# Nanobody variants against a Ferrimonas host attachment protein

The target is a host attachment protein from Ferrimonas, possibly a single domain of it.

Target sequence: MPDTWVLVADSCHARFFTNEQASGPIVEQYALTNPSGRLHRGDIVSDRQGHNRKGDMGHEAKAQQEGISRFASSVCETLEQARNEGELGKLYVVAPPQFLGELRKHQSTPLQKHVAQELGKNLATSDVDTIRDALPNRL

Starting nanobody (VHH) binder, numbered sequentially along the chain: QVQLVESGGGLVQAGGSLRLSCAASGITFSNKILAWYRQDPGKQRALVARIIGNVSKKYDDSVKGRFTISRDNAKNTVHLQMNSLKPEDTAVYYCNAYDPVEKEDYWGQGTQVTVSS

Computed backbone of the complex, before any changes:
């Protein structure tokens, strides 16, 4: 019987836990880090000082967003490999609402059918007990 | 500089066992998807076993029940325990680490496994 999985993520971190018994603990099995998940602070843009000031900030923001999208793709690829191997049972997803949206863009229809619940919280750097307490008593 | 080094291959009689090991430097295995592939002469590399974390394991049907993949993140190693070896298991075995964030594969140089009847 495939285990229940819990993905806890934000734009910078993704942590994958498994749960063998529905009311039992979760165990962290795997993690990914996205160094491009943060918006890098650039220079203060002066309005109308010259062309390309807003374009430079827009370029950095676009590059960051592309990095976040690729990260969500990588997270979903990991889940897809587990699904294709028969190792993915139910899936709980815990992430800030913006990143939940990114994940949905990259989930295949079969993967989406495994999602039992989404929680719109950023617990990506929380300890395992805090994460477990935020989840339903029975997974 | 990334380097994956396999060890533990060699000549063994049918029914015997070998334990392949792969140690990495220049990358950290803990955030990689790890695998063992085999290559027969004139053919493409074929998956033998893959591991995601410590629980999601896939095996080629021909080795299920005989081979076990495992990882030791503290030592930065991945292993393939090969039991009940058969002559058809003879091949060059390669260690593979896949970085799903960078979309990069890393390969060892391979280790020969020869199973005599």
């Amino acid at each position: 019987m495939p285990d229940t999985w819990v993905l806890v993520a934000d734009s910078c971190h993704a942590r994958f836990f498994t749960n063998e018994q529905a009311s039992g603990p979760i165990v962290e099995q795997y993690a990914l880090t996205n160094p491009s998940g943060r918006l890098h602070r650039g220079d203060i843009v002066s309005d109308r000082q010259g062309h390309n000031r807003k374009g430079d900030m827009g370029h950095e923001a676009k590059a960051q967003q592309e990095g976040i999208s690729r990260f969500a793709s990588s997270v979903c690829e990991t889940l897809e490999q587990a699904r294709n191997e028969g190792e993915l049972g139910k899936l709980y997803v815990v992430a800030p609402p913006q990143f939940l949206g990114e994940l949905r863009k990259h989930q295949s229809t079969p993967l989406q059918k495994h999602v039992a619940q989404e929680l719109g919280k950023n617990l990506a750097t929380s300890d395992v007990d805090t994460i477990r307490d935020a989840l339903p008593n029975r997974l | 500089q990334v380097q994956l080094v396999e060890s533990g291959g060699g000549l063994v009689q049918a029914g015997g066992s070998l334990r392949l090991s792969c140690a990495a430097s220049g990358i950290t295995f803990s955030n990689k998807i790890l695998a063992w592939y085999r290559q027969d002469p004139g053919k493409q590399r074929a998956l033998v076993a893959r591991i995601i974390g410590n629980v999601s394991k896939k095996y080629d049907d021909s080795v299920k029940g005989r081979f076990t993949i495992s990882r030791d993140n503290a030592k930065n190693t991945v292993h393939l325990q090969m039991n009940s070896l058969k002559p058809e298991d003879t091949a060059v075995y390669y260690c593979n680490a896949y970085d799903p964030v960078e979309k990069e594969d890393y390969w060892g140089q391979g280790t020969q496994v020869t199973v005599s009847s």

Nothing here is measured experimentally; structures and binding effects are all computational predictions.

## CDR2, CDR1 and their neighbours

The first variant changes the binder's serine 56 to arginine. This CDR2 serine packs against the target's Trp5 and Glu87 and hydrogen-bonds to Glu85. With the mutation, the predicted interaction is undermined. No reliable pose emerges. Arginine might seem to suit two glutamates, but the site probably lacks room for it.

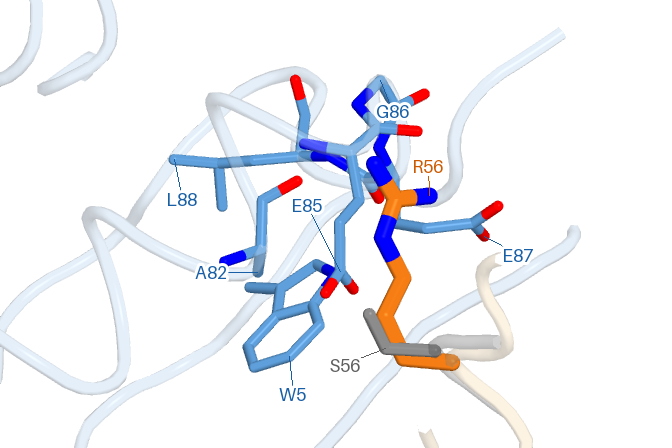
Serine 56 to arginine, overlaid on the earlier pose near the target's Trp5, Glu85 and Glu87, with the old side chain gray, the new one orange and target residues blue. Dashes in these pictures mark polar contacts in a single prediction; the discussion ignores those that don't recur across predictions.

Another variant changes serine 56 to asparagine, replacing the same hydroxyl beside the target's Glu85. Assessed against the target, it shows a large loss in predicted affinity. Its placement is uncertain. Even a modest polar substitute may miss the hydrogen-bond geometry of serine.

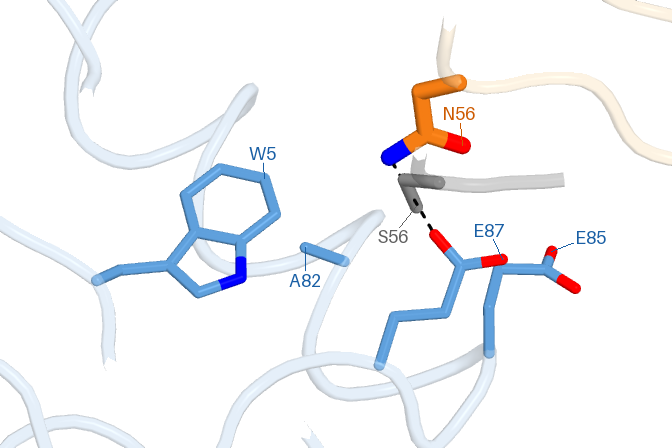
Serine 56 to asparagine, with the target's Trp5, Ala82, Glu85 and Glu87.

In CDR1, the mutation is asparagine 31 to tryptophan. The asparagine makes a backbone hydrogen bond with Tyr30, on a target strand. Of the two designs, the better predicted binder is the running best. The variant has no dependable pose, perhaps because an indole is hard to fit so near the strand.

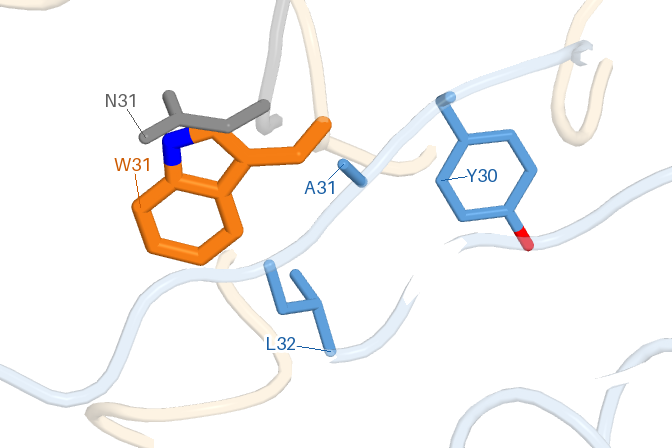
Asparagine 31 to tryptophan, beside the target's Tyr30, Ala31 and Leu32.

One variant combines glycine 53 to leucine, asparagine 54 to phenylalanine and tyrosine 98 to glycine. Gly53 grazes the target's Gln29 and Tyr30, Asn54 grazes Gln29, and Tyr98 in CDR3 packs and hydrogen-bonds with Glu77. The variant is predicted to bind less strongly than the running best. Its pose is unresolved. Crowding in CDR2 and removal of the tyrosine are both plausible causes.

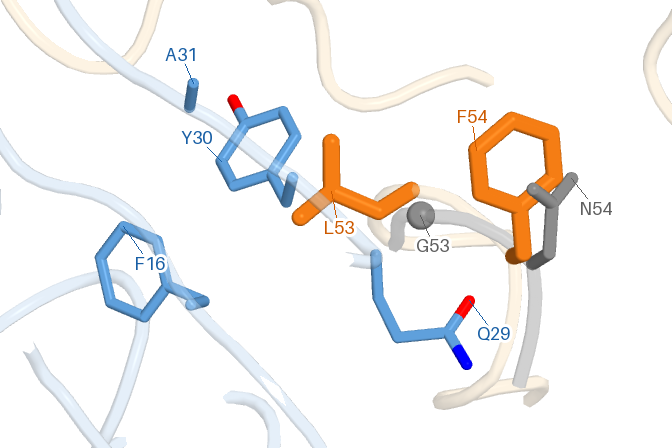
Glycine 53 to leucine and asparagine 54 to phenylalanine, overlaid on the earlier pose near the target's Phe16, Gln29 and Tyr30.

Asparagine 31 to histidine revisits the residue bonded to the target's Tyr30. In the model, this variant engages the target less strongly than the running best does. Again the pose is uncertain, and even a smaller ring seems ill suited here.

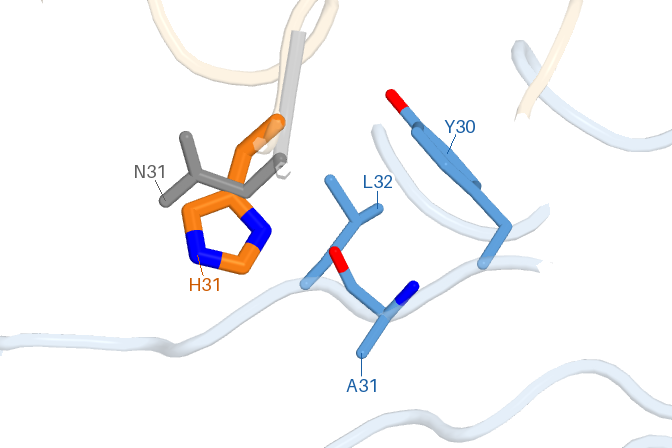
Asparagine 31 to histidine, beside the target's Tyr30, Ala31 and Leu32.

Asparagine 31 to aspartate keeps the shape of that Tyr30-bonded residue and adds a negative charge. Under this variant, interaction with the target is predicted to be strongly favoured, and it becomes the running best. The backbone bond persists. The binder's Asn54 gains a backbone-to-backbone bond with the target's Gln29, Ile52 reaches Thr78, and Ser56 bonds to Gln81 while losing its packing on Glu87. Aspartate gains no partner itself, so it may act by settling the loops.

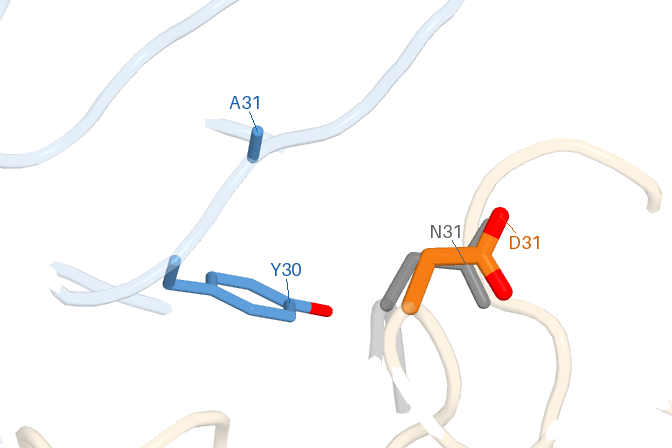
Asparagine 31 to aspartate, with the target's Tyr30 and Ala31.

## The target's strand and helix

Isoleucine 33 to tryptophan, valine 55 to arginine and lysine 58 to serine come together. Ile33 only brushes the target's Tyr30, Val55 packs on Trp5 and Gln29, and Lys58 lies against Gln81 and Glu85. With these mutations, the predicted interaction is reinforced, and all three are carried forward.

The binder's Trp33 hydrogen-bonds to the target's Tyr30 and packs on helix residues Glu77, Thr78 and Gln81. Arg55 forms a salt bridge with Glu20, and Ser58 retains contact with Glu85. Tyr98 recovers its bond to Glu77, while the Ile52–Thr78 and Ser56–Gln81 contacts disappear. An indole spanning strand and helix could help, as could the charge pair, but no mutation can be credited alone.

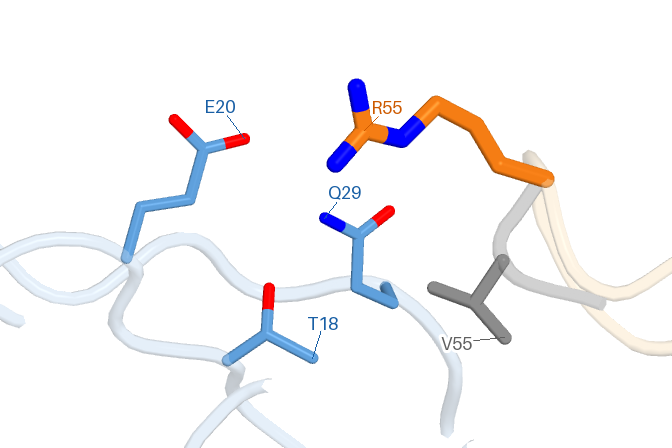
Valine 55 to arginine, with the old binder overlaid on the new pose near the target's Thr18, Glu20 and Gln29.

Arginine 55 to glycine removes the side chain paired with the target's Glu20. Set against the running best, it shows a large loss in computed affinity. No trustworthy pose is found. The arginine's contact probably matters, though glycine may also loosen the loop.

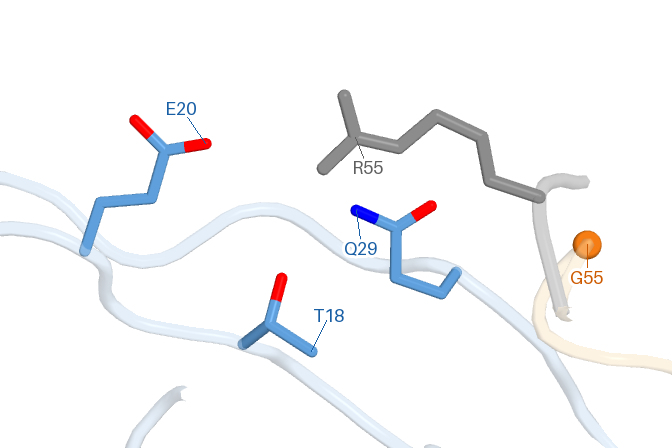
Arginine 55 to glycine, overlaid on the earlier pose near the target's Thr18, Glu20 and Gln29.

A further variant joins serine 58 to glycine, tyrosine 98 to phenylalanine and glutamate 102 to aspartate. Ser58 rests on the target's Glu85, Tyr98 bonds and packs with Glu77, and Glu102 skims Arg70. Of the two designs, the running best is by far the better predicted binder. Gly58 hardly reaches Glu85, and Phe98 and Asp102 hold no stable contact. The binder-to-target links Arg55–Glu20, Ser56–Glu87 and Lys103–Ser74 also vanish. The missing tyrosine hydroxyl is one possible cause among several.

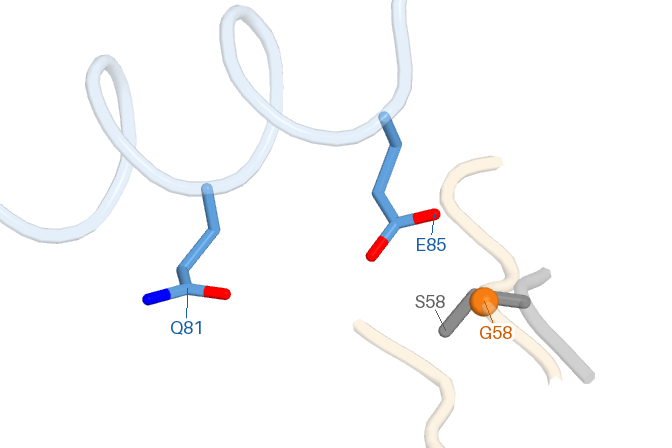
Serine 58 to glycine, with the target's Gln81 and Glu85.

Serine 56 to tyrosine replaces a residue that now hydrogen-bonds to the target's Glu87. The variant is expected to bind less strongly than the running best. Tyr56 merely packs on Glu87, Arg55 adds packing on Glu20, and Lys103 loses its bond to Ser74. As with arginine and asparagine, a larger side chain appears a poor substitute for the short hydroxyl.

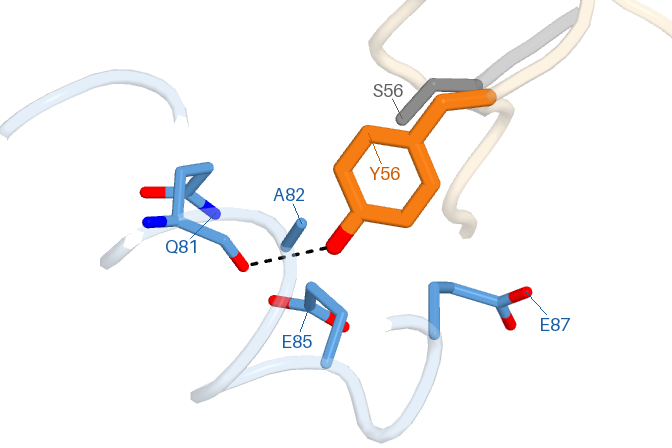
Serine 56 to tyrosine, with the target's Gln81, Ala82, Glu85 and Glu87.

## CDR3 and CDR2

Serine 58 to aspartate accompanies proline 100 to glycine and valine 101 to isoleucine. Ser58 touches the target's Glu85. Pro100 packs on Leu32 and makes a backbone bond with Ser74, while Val101 packs on Leu32 and Phe71. The modelled variant engages the target far less strongly than the running best does. It has no settled pose. Repulsion from Glu85, a floppier CDR3 or crowding at the hydrophobic patch could each contribute.

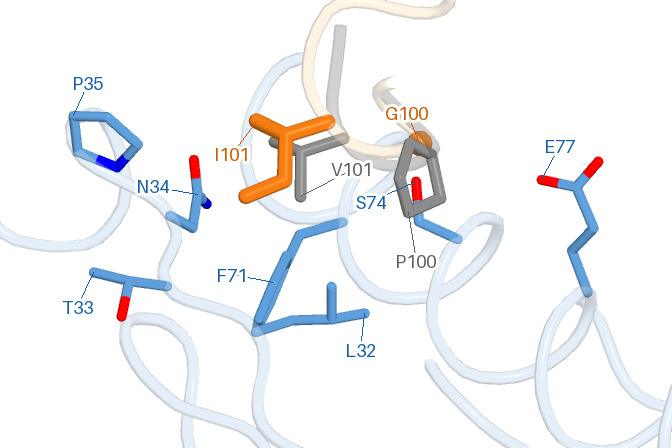
Proline 100 to glycine and valine 101 to isoleucine, overlaid on the earlier pose near the target's Leu32, Phe71 and Ser74.

Arginine 50 to tyrosine, glycine 53 to threonine and arginine 55 to glycine all alter CDR2. Arg50 lightly touches the target's Gln81, Gly53 grazes Gln29 and Tyr30, and Arg55 pairs with Glu20. Under this variant, the predicted interaction is strongly disfavoured. The pose is indeterminate. Gly55 alone already gives a large loss, so little is learned about the other two mutations.

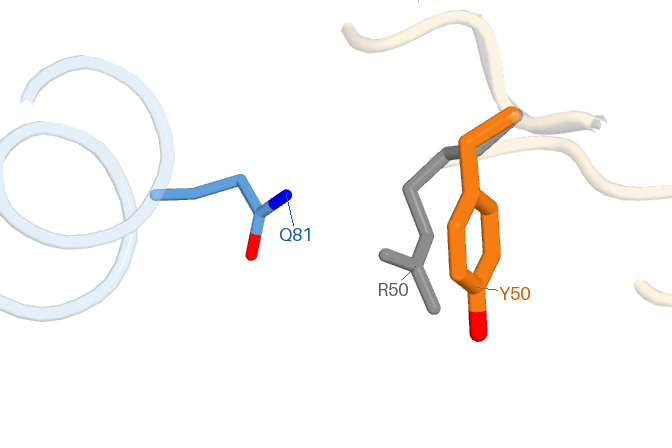
Arginine 50 to tyrosine, overlaid on the earlier pose beside the target's Gln81.

## Along the target's Gln29 and Tyr30

Aspartate 31 to asparagine comes with glycine 53 to methionine and serine 58 to asparagine. Asp31 bonds to the target's Tyr30, Gly53 sits lightly by Gln29 and Tyr30, and Ser58 meets Glu85. Due to these mutations, the computed interaction is severely undermined. Residues 31 and 58 keep their contacts, and Met53 packs on the target's Trp5, Phe16, Gln29 and Tyr30. However, the binder-to-target hydrogen bonds Trp33–Tyr30, Asn54–Gln29 and Ser56–Glu87 are lost. Methionine may wedge the loop away, but undoing the favourable Asp31 could also explain the result.

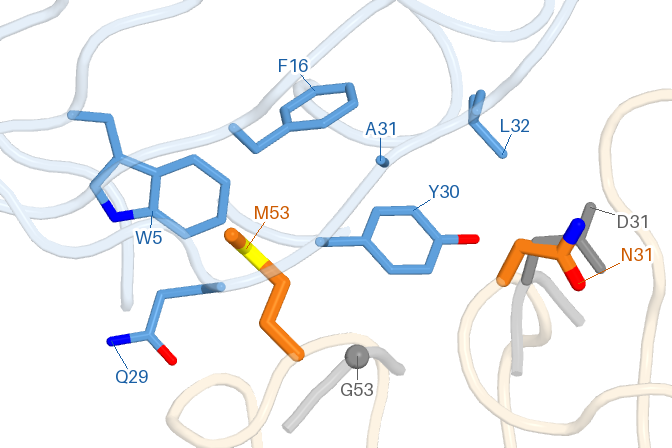
Glycine 53 to methionine and aspartate 31 to asparagine, with the target's Trp5, Phe16, Gln29 and Tyr30.

Isoleucine 52 to leucine reshapes a side chain packed between the target's Tyr30 and Gln81. The variant shows a large loss in predicted affinity. Leu52 packs on Thr78 instead. The binder's Ser58 gains a bond to Glu85, but Ser56 and Lys103 lose theirs to Glu87 and Ser74. The two isomers are equal in size, so branching probably determines the fit.

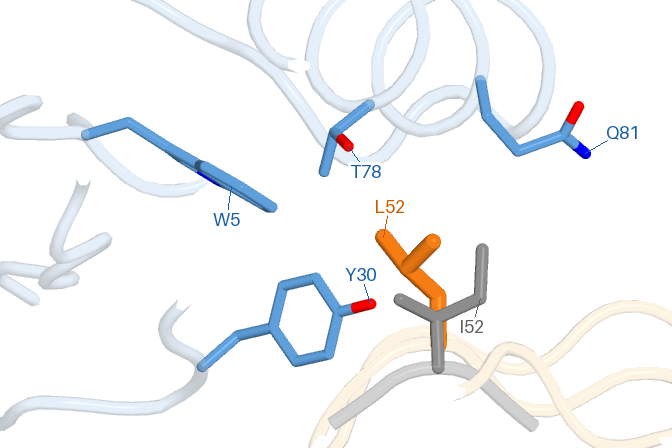
Isoleucine 52 to leucine, with the target's Trp5, Tyr30, Thr78 and Gln81.

Aspartate 31 to phenylalanine puts a ring on the residue bonded to the target's Tyr30. Between the two designs, the predictions strongly prefer the running best. Phe31 keeps the backbone bond and packs on the target's Ala31, but the binder's Arg55 loses Glu20 and Pro100 leaves Leu32. The ring may shift the whole binder, consistent with the tryptophan and histidine results.

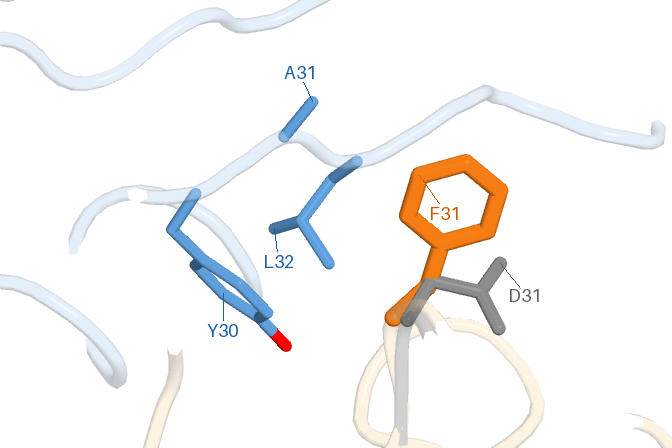
Aspartate 31 to phenylalanine, with the target's Tyr30, Ala31 and Leu32.

## The CDR2 backbone

Asparagine 54 to valine changes the residue whose backbone bonds to that of the target's Gln29. The variant is predicted to bind far less strongly than the running best. Val54 only grazes Gln29, and the bond is gone. Asparagine tolerates turn conformations that β-branched valine resists, which may explain how a side-chain change breaks a backbone contact.

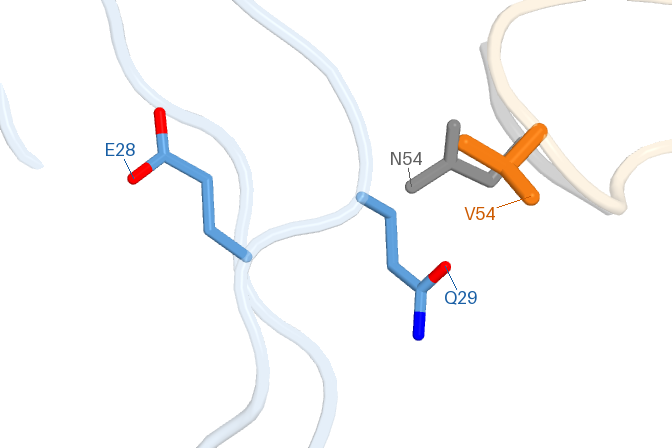
Asparagine 54 to valine, with the target's Glu28 and Gln29.

Lysine 57 to proline replaces a residue in marginal contact with the target's Glu87. The modelled variant engages the target more strongly than the running best does, and the mutation is kept. Pro57 makes no lasting contact itself. The binder's Arg55 leaves Glu20 to pack on the target's Trp5 and Ala82 and hydrogen-bond to Gln81, while Ser56 and Ser58 lose their contacts with Glu87 and Glu85. Proline probably acts indirectly, restraining the backbone and redirecting the arginine.

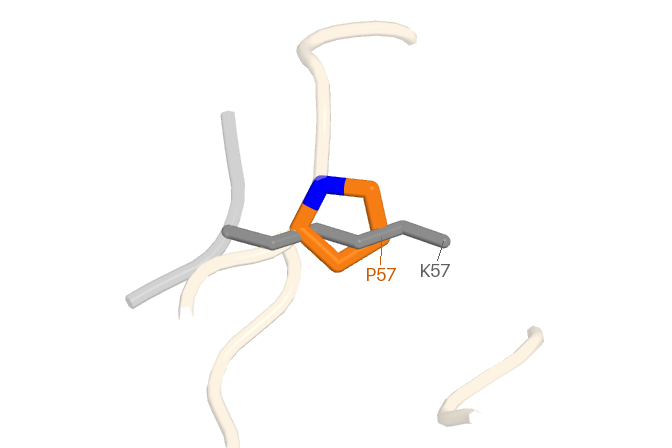
Lysine 57 to proline, with no target residue close enough to be drawn.

## The complex and what the target wants

The best design overall carries Asp31, Trp33, Arg55, Pro57 and Ser58. It has a confidently modelled interface and is predicted to bind far better than the starting nanobody.

Final sequence: QVQLVESGGGLVQAGGSLRLSCAASGITFSDKWLAWYRQDPGKQRALVARIIGNRSPSYDDSVKGRFTISRDNAKNTVHLQMNSLKPEDTAVYYCNAYDPVEKEDYWGQGTQVTVSS

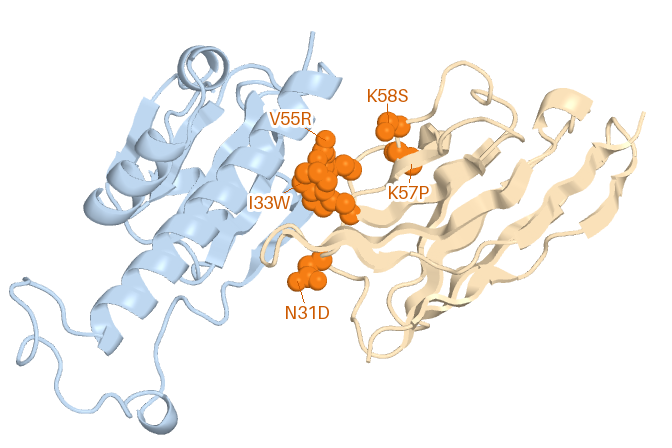
The whole final complex, target pale blue and binder pale orange, with side chains that differ from the start as orange spheres.

Along the target's Gln29–Tyr30 strand, the predictions favour backbone hydrogen bonds from a small acidic residue at binder position 31 and an asparagine at 54. Between strand and helix they favour isoleucine at 52, and the best design adds tryptophan at 33, though that mutation is never tested alone. Position 55 suits arginine, which ends up packing on the target's Trp5, Gln29 and Ala82, bonding to Gln81 and forming a salt bridge with Glu87. Serine at 56 and proline at 57 are favoured nearby.

In CDR3, the binder's Tyr98 hydrogen-bonds to the target's Glu77 and Lys103 forms a salt bridge with it, while Pro100 and Val101 cover the Leu32–Phe71 patch. None of these is changed in isolation, so their individual worth is less certain.

The predictions argue against rings at binder position 31, leucine at 52, valine at 54, glycine at 55 and larger residues at 56. Replacing Gly53 also fares poorly, although always alongside other mutations. Added packing is not favoured when existing hydrogen bonds or salt bridges are lost with no polar contact to replace them.